Biochemist: The target is the DNA repair protein RadC from an unclassified Wolbachia, and the binder is a 94-residue minibinder.

Target sequence: MLDYLKVSIGSLNKENFRVIYMNKRYRLIAEDLQNFGTVDQTPIYVREIIRRALLIGSTSIVISHNHPSGDIQPSSSDMFLTRQLAEACKSIGIELIDHIIITFSSYFSFKENRLLLE

Starting design: SINRMVDRYLYRLSVYKMLLGEALWLLRSPDLQSPKNKANYREIDRVFKALIKKSQRNMKRLEELIAESGNVSQASLDLAASLKKAIKYFAKQA

Modelled complex:
């Protein structure tokens, strides 16, 4: 997973989001490519992710995005997105597996840093 | 504290309102009503109905916490009233 994400988005000069939709057996159903132009539209992105997950019957999700700056620390918007998405997923029985921030050389995992909603 | 619990319930109910809207929108979509999507339609319908019940239980608990606190801001009271109206609307659609 991490090697794929680093190659796919790790060197991009704009923030790019990947949403990976899986079933209960963790088989890939879909991968959506999102070009979020601004961070102030985060509530719209949570709604779109949930709508897509319900439509295709997904039960497990990974989200990932790159930081062109190379800084792996989550922003306030990254924290807000992750909290909203985790609460929404929990409410309908969907597992948010992780949120992974990727750079050319490194990564940050919300799960490893205990930042997913419990 | 009671006011932190009020805020937590307001947040949770706001998420439920958004999810109810998305589920209802999908249930009314022509694409989902096709025979090939019958299993997915049933699952979304189950989710919608379960969310209505969760929302009603959480709204009742929120109203109890507001009454117990006696110190809830007007902004929080207005949001609670708005959420209650939304839950009533969605319950009629079930």
């Amino acid at each position: 997973m991490l090697d794929y994400l680093k190659v796919s988005i790790g060197s991009l000069n704009k923030e790019n989001f990947r949403v990976i939709y899986m079933n209960k057996r963790y088989r890939l159903i879909a991968e959506d490519l999102q070009n979020f132009g601004t961070v102030d539209q985060t509530p719209i992105y949570v709604r779109e992710i949930i709508r897509r997950a319900l439509l295709i019957g997904s039960t497990s999700i990974v989200i990932s995005h790159n930081h062109p700056s190379g800084d792996i620390q989550p922003s306030s918007s990254d924290m807000f997105l992750t909290r909203q998405l985790a609460e929404a997923c929990k409410s309908i029985g969907i597992e948010l597996i992780d949120h992974i921030i990727i750079t050319f050389s490194s990564y940050f995992s919300f799960k490893e840093n205990r930042l997913l909603l419990e | 504290s009671i006011n932190r619990m009020v805020d937590r319930y307001l947040y949770r109910l706001s998420v439920y309102k958004m999810l109810l809207g998305e589920a209802l929108w999908l249930l009314r979509s022509p694409d989902l009503q096709s025979p090939k999507n019958k299993a997915n339609y049933r699952e979304i319908d189950r989710v919608f109905k379960a969310l209505i019940k969760k929302s009603q239980r959480n709204m009742k608990r929120l109203e109890e916490l507001i009454a117990e606190s006696g110190n809830v801001s007007q902004a929080s009271l207005d949001l609670a009233a708005s959420l209650k109206k939304a839950i009533k609307y969605f319950a009629k659609q079930a």

How does this design sit on RadC?

Structural biologist: All structures and outcomes here come from computational predictions of the complex, not from measurements. Two binder helices lie against a mostly helical site. On the first, Tyr11, Val15, Tyr16 and Leu19 cover the target's Glu87, Ala88, Ser91 and Ile50, while Met18, Glu22, Trp25 and Leu26 run along its Arg47, Arg51, Leu54 and Leu55. On the second, Ile44 meets the target's Leu54, Val47 and Leu51 meet its Ile92, and Asn40 and Lys54 hydrogen-bond to its backbone.

Biochemist: Each step edits the parent, meaning the best binder so far. What does tyrosine in place of Val15 do?

Structural biologist: It is predicted to bind far worse. Valine rests against the target's Glu87 and Ala88, whereas the tyrosine variant cannot be placed reliably. There is probably too little room for a ring.

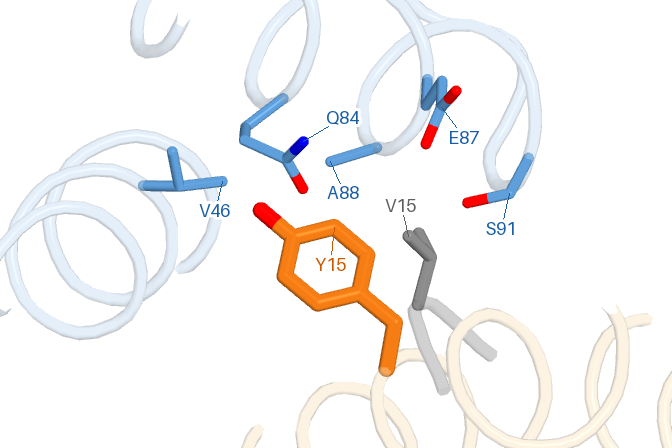
Tyrosine (orange) in place of the binder's Val15 (gray), with target residues including Glu87 and Ala88 in blue. Each close-up shows one of several predicted models, with close polar atoms joined by dashes; some don't hold up in repeat predictions, and the text doesn't count them.

Biochemist: And asparagine in place of Val47, on the second helix?

Structural biologist: Predicted binding is much weaker. Valine touches the target's Ile92, and with asparagine no dependable binding arrangement emerges. A short polar amide seems a poor partner for that hydrocarbon side chain.

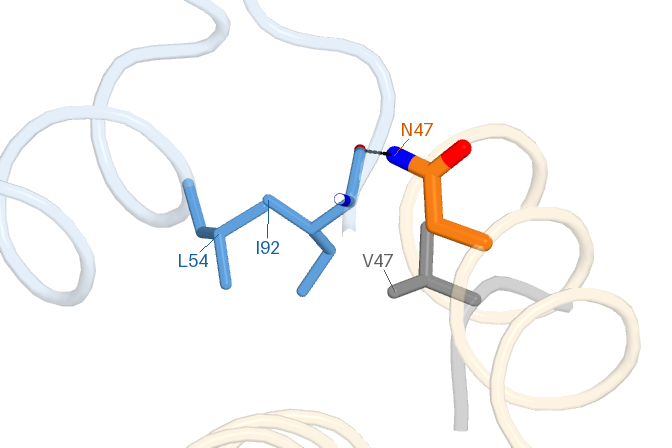
Asparagine in place of Val47, near the target's Leu54 and Ile92.

Biochemist: What about tyrosine in place of Trp25, on the first helix?

Structural biologist: That is predicted to be beneficial, and the variant becomes the parent. Both rings lie against the target's Arg51, so the contacts alone don't explain the gain. The smaller ring may be easier to accommodate.

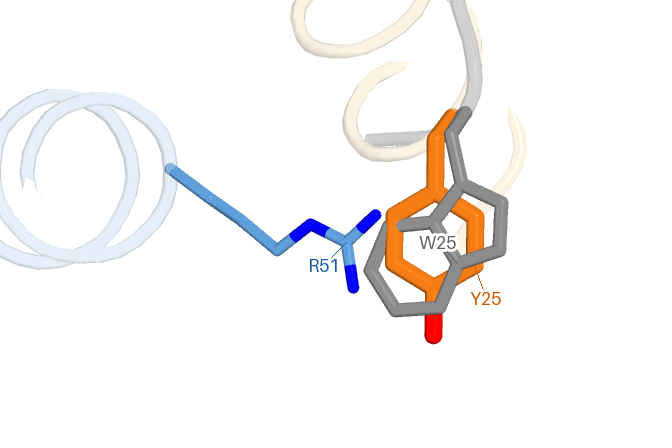
Tyrosine in place of Trp25, beside the target's Arg51.

Biochemist: How does arginine in place of Tyr11 fare?

Structural biologist: It is predicted to be neutral, so tyrosine stays. In this parent the ring contacts the target's Gln84 and Glu87. Arginine only grazes Glu87, forming no salt bridge despite their opposite charges. The ring's packing apparently matters little.

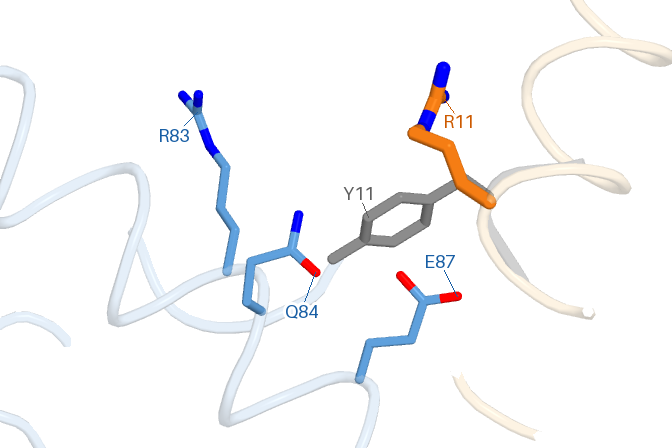
Arginine in place of Tyr11, with the target's Arg83, Gln84 and Glu87.

Biochemist: What happens with leucine in place of Ile44?

Structural biologist: The design is predicted to bind worse. Either isomer reaches the target's Leu54, but the binder's Asn40 loses its hydrogen bond to that residue's backbone, and the binder's Leu51 leaves the target's Ile92. Moving the side chain's branch point may shift how the second helix sits.

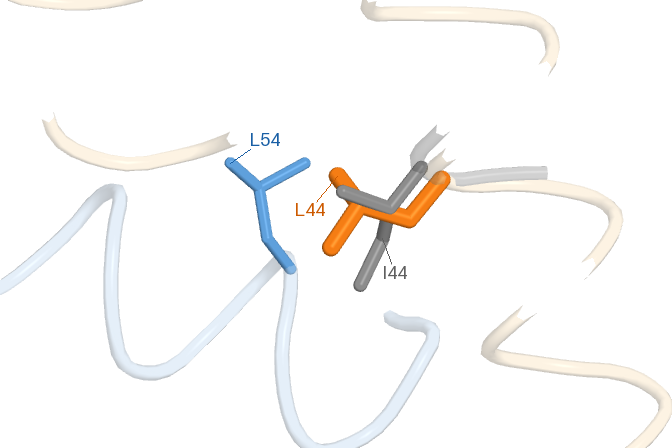
Leucine in place of Ile44, beside the target's Leu54.

Biochemist: Back on the first helix, what about glutamate in place of Met18?

Structural biologist: It is expected to reduce affinity. Methionine lies along the target's Arg47, while glutamate finds no lasting partner. Packing also lapses between the binder's Glu22 and the target's Arg51, and between the binder's Leu26 and the target's Leu55. A nearby arginine does not guarantee a salt bridge.

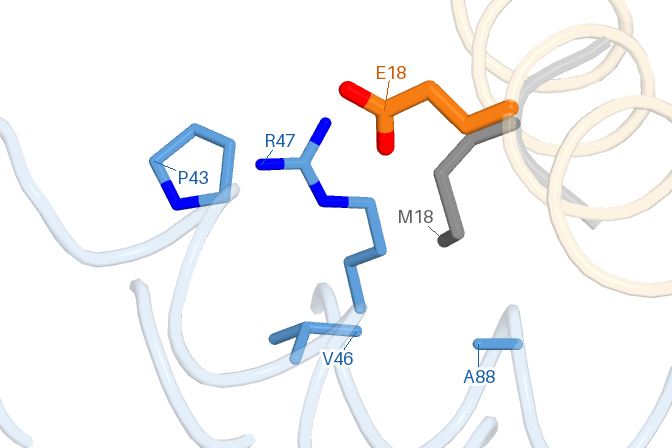
Glutamate in place of Met18, near the target's Val46 and Arg47.

Biochemist: And glutamine in place of Glu22?

Structural biologist: That is predicted to be strongly deleterious. Glutamate nestles against the target's Arg47 and Arg51 and forms salt bridges with both. Glutamine still touches Arg47 and hydrogen-bonds to Arg51, but cannot pair with their charges. Since the shape hardly changes, charge is the likely cause.

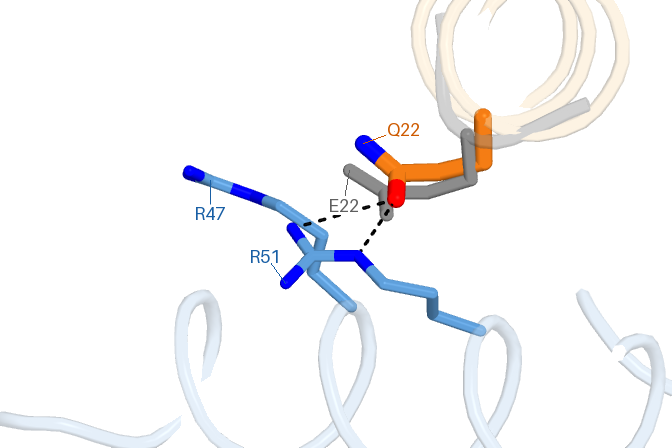
Glutamine in place of Glu22, with the target's Arg47 and Arg51.

Biochemist: What does leucine in place of Met18 do?

Structural biologist: Predicted binding is far weaker. Leucine keeps contact with the target's Arg47, yet the binder's Glu22 and Leu26 lose the same packing as with glutamate here, and its Asn40 loses the bond to the target's Leu54 backbone. Methionine may fit because it is both nonpolar and unbranched.

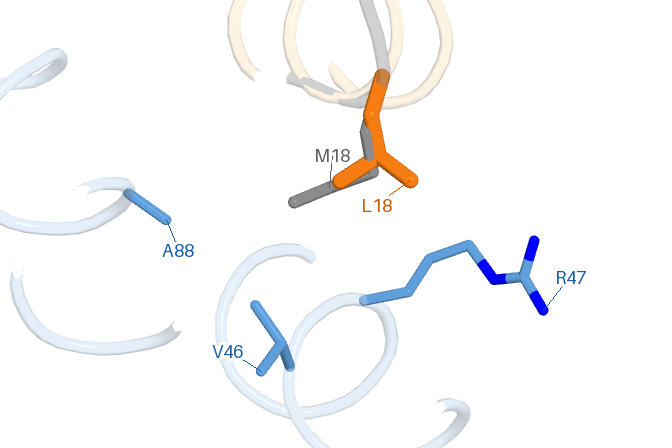
Leucine in place of Met18, with the target's Val46, Arg47 and Ala88.

Biochemist: How about phenylalanine in place of Leu26?

Structural biologist: It is predicted to bind much worse. Leucine sits among the target's Arg51, Leu54 and Leu55, and with phenylalanine the binder's placement becomes uncertain. I suspect the rigid ring is too large for that niche.

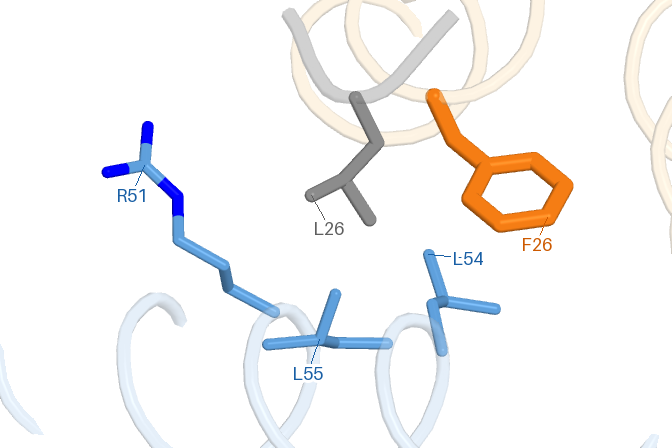
Phenylalanine in place of Leu26, near the target's Arg51, Leu54 and Leu55.

Biochemist: The next step puts threonine in place of Tyr25. What follows?

Structural biologist: Predicted binding is about the same, and the parent keeps tyrosine. The ring's contact with the target's Arg51 goes, and threonine makes no consistent contact of its own. This suggests that the earlier gain owes more to removing tryptophan than to adding tyrosine.

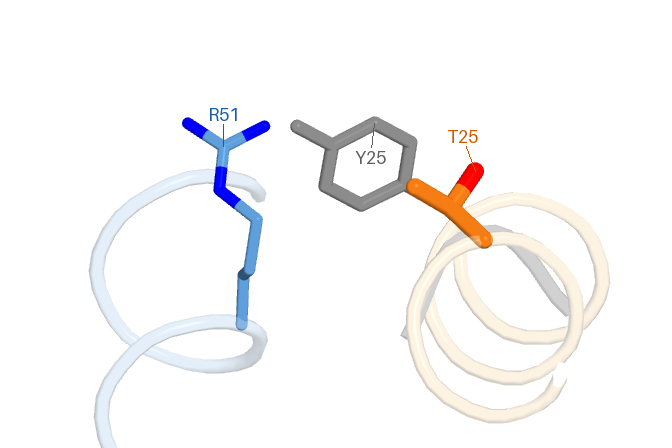
Threonine in place of Tyr25, with the target's Arg51.

Biochemist: And aspartate in place of Glu22?

Structural biologist: It is expected to reduce affinity sharply. Where glutamate bridges the target's Arg47 and Arg51, the aspartate variant yields no trustworthy model of the complex. It has the same charge but is one methylene shorter, so reach appears to matter too.

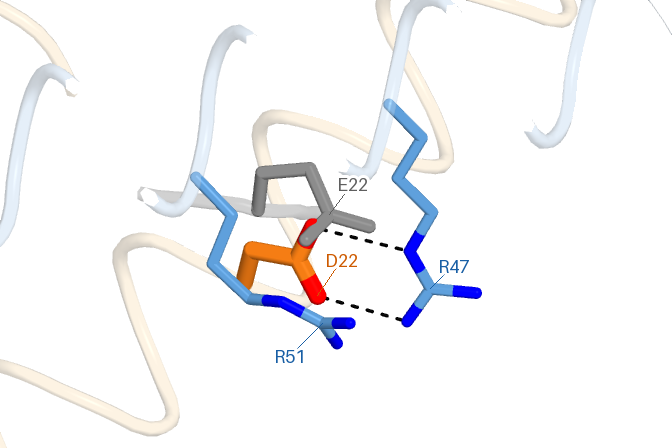
Aspartate in place of Glu22, near the target's Arg47 and Arg51.

Biochemist: What about lysine in place of Val47?

Structural biologist: It is predicted to bind far better, and this becomes the parent. Lysine keeps valine's contact with the target's Ile92, adds one with its Leu54, and hydrogen-bonds to the backbone of its Ile92 and Gly93. Plausibly the long hydrocarbon stem supplies packing that asparagine cannot, while the amine reaches carbonyls exposed where the target's helix ends.

Elsewhere, the binder's Leu19 gains contact with the target's Ser91. The binder's Tyr11 leaves the target's Gln84 and Glu87, and the binder's Glu22 loses its salt bridge to the target's Arg47.

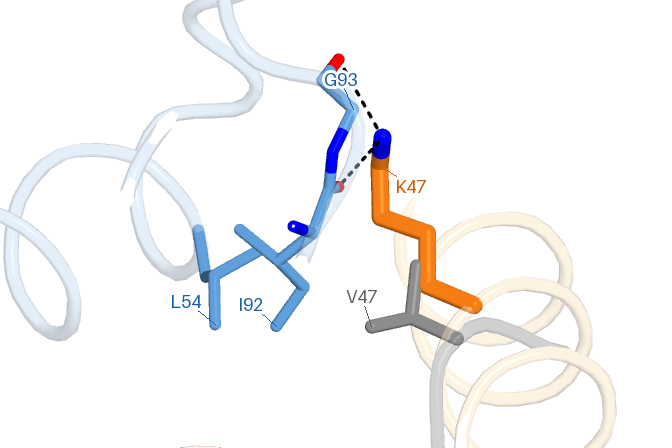
Lysine in place of Val47, with the target's Leu54, Ile92 and Gly93.

Biochemist: How does alanine in place of Leu19, on the first helix, compare?

Structural biologist: It is predicted to be neutral and is not kept. Leucine touches the target's Ile50, Ala88, Ser91 and Ile92, while alanine only brushes the last two. The binder's Asn40 and Lys47 also let go of the target's Leu54, and Lys47 of its Gly93. Gains may offset this: the binder's Tyr11 returns to the target's Gln84, and the binder's Arg12 and Glu22 form salt bridges with the target's Glu87 and Arg47, respectively.

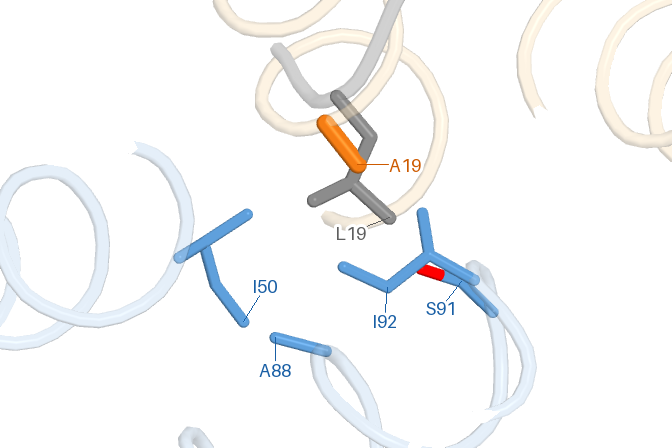
Alanine in place of Leu19, with the target's Ile50, Ala88, Ser91 and Ile92.

Biochemist: And tyrosine in place of Ile44?

Structural biologist: That is predicted to be highly deleterious. Isoleucine leans on the target's Leu54, but the tyrosine variant finds no convincing position. Together with the leucine result, this suggests a spot that is particular about shape.

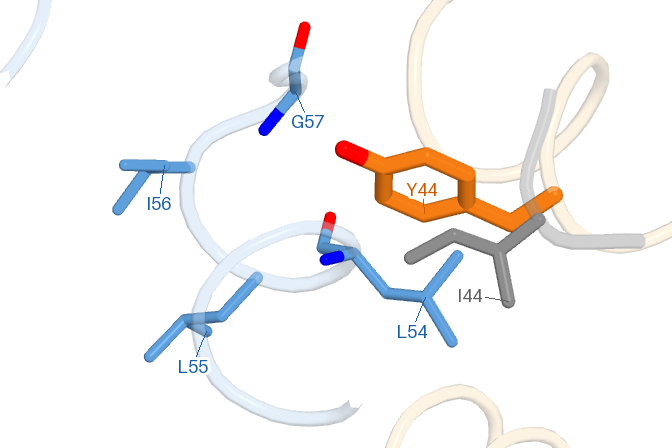
Tyrosine in place of Ile44, overlaid on the parent's pose, near the target's Leu54, Leu55, Ile56 and Gly57.

Biochemist: What does glutamine in place of Leu26 do?

Structural biologist: Predicted binding is much weaker. Of leucine's target partners, Arg51, Leu54 and Leu55, glutamine retains only Leu55. The binder's Tyr25 and Lys47 also come away from the target's Arg51 and Leu54, respectively. The niche seems to need a nonpolar side chain of moderate size.

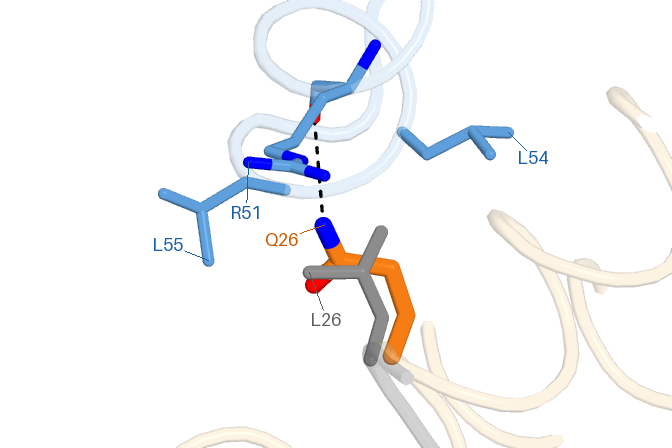
Glutamine in place of Leu26, with the target's Arg51, Leu54 and Leu55.

Biochemist: How about valine in place of Leu19?

Structural biologist: It is expected to enhance affinity and is carried forward. Valine gives up the target's Ser91 but holds its Ile50, Ala88 and Ile92. The binder's Tyr11 now meets the target's Arg83 and hydrogen-bonds to its Gln84 backbone, and the binder's Arg12 settles against the target's Glu87. The binder's Lys47 does lose the target's Leu54 and Gly93. Valine may let the first helix settle better than leucine does, while preserving packing that alanine forfeits.

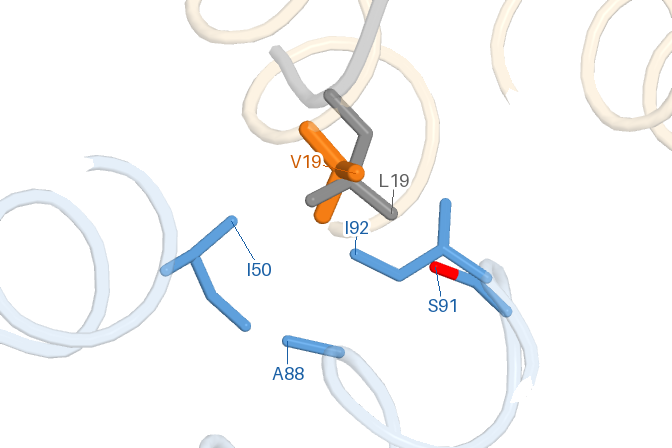
Valine in place of Leu19, among the target's Ile50, Ala88, Ser91 and Ile92.

Biochemist: And histidine in place of Tyr25?

Structural biologist: Predicted binding is essentially unchanged, so tyrosine remains. Either ring rests on the target's Arg51, consistent with a position that accepts several residues smaller than tryptophan.

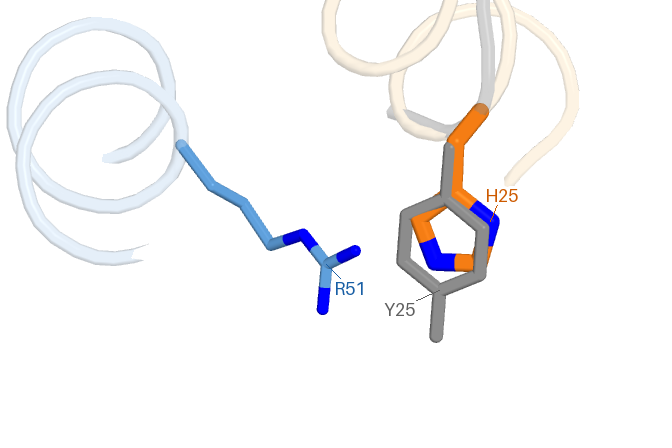
Histidine in place of Tyr25, beside the target's Arg51.

Biochemist: What happens with alanine in place of Arg12, on the first helix?

Structural biologist: It is predicted to be neutral, and the parent stands. Arginine lies against the target's Glu87 and forms a salt bridge with it, whereas alanine scarcely reaches it. The binder's Tyr11 picks up contact with that glutamate, which may compensate.

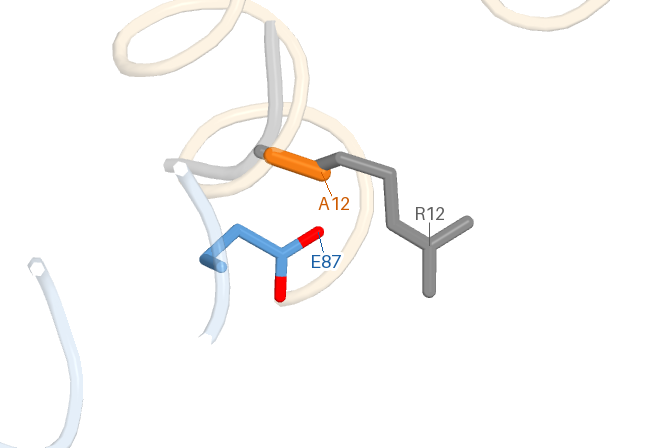
Alanine in place of Arg12, near the target's Glu87.

Biochemist: Which design comes out best overall?

Structural biologist: The one with valine in place of Leu19, tyrosine in place of Trp25 and lysine in place of Val47. It is predicted to bind far better than the start. Its interface is modelled with confidence, and its Glu22 forms salt bridges with both the target's Arg47 and Arg51.

Final design: SINRMVDRYLYRLSVYKMVLGEALYLLRSPDLQSPKNKANYREIDRKFKALIKKSQRNMKRLEELIAESGNVSQASLDLAASLKKAIKYFAKQA

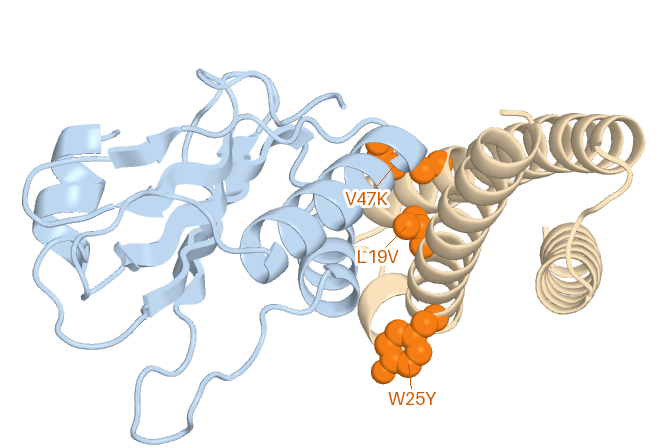
The final complex, with the target pale blue, the binder pale orange and the side chains that differ from the start as orange spheres.

Biochemist: So what does this target want from a binder?

Structural biologist: The predictions favor two long, charged side chains with closely fitted nonpolar ones around them. Glutamate at binder position 22 has the charge and reach for the target's Arg47 and Arg51. Lysine at binder position 47 both lies against the target's Ile92 and bonds to its backbone.

For packing, they favor the binder's Val15 and Val19 over the target's Ala88, flexible Met18 along the target's Arg47, and Leu26 and Ile44 against the target's Leu54. Binder positions 11, 12 and 25 look more tolerant, although tryptophan is less favored at 25.

They disfavor aromatic rings at binder positions 15, 26 and 44, and the polar replacements glutamate at 18, glutamine at 26 and asparagine at 47. Even conservative edits call for care: leucine at 18 or 44, and glutamine or aspartate at 22, are all predicted to weaken binding.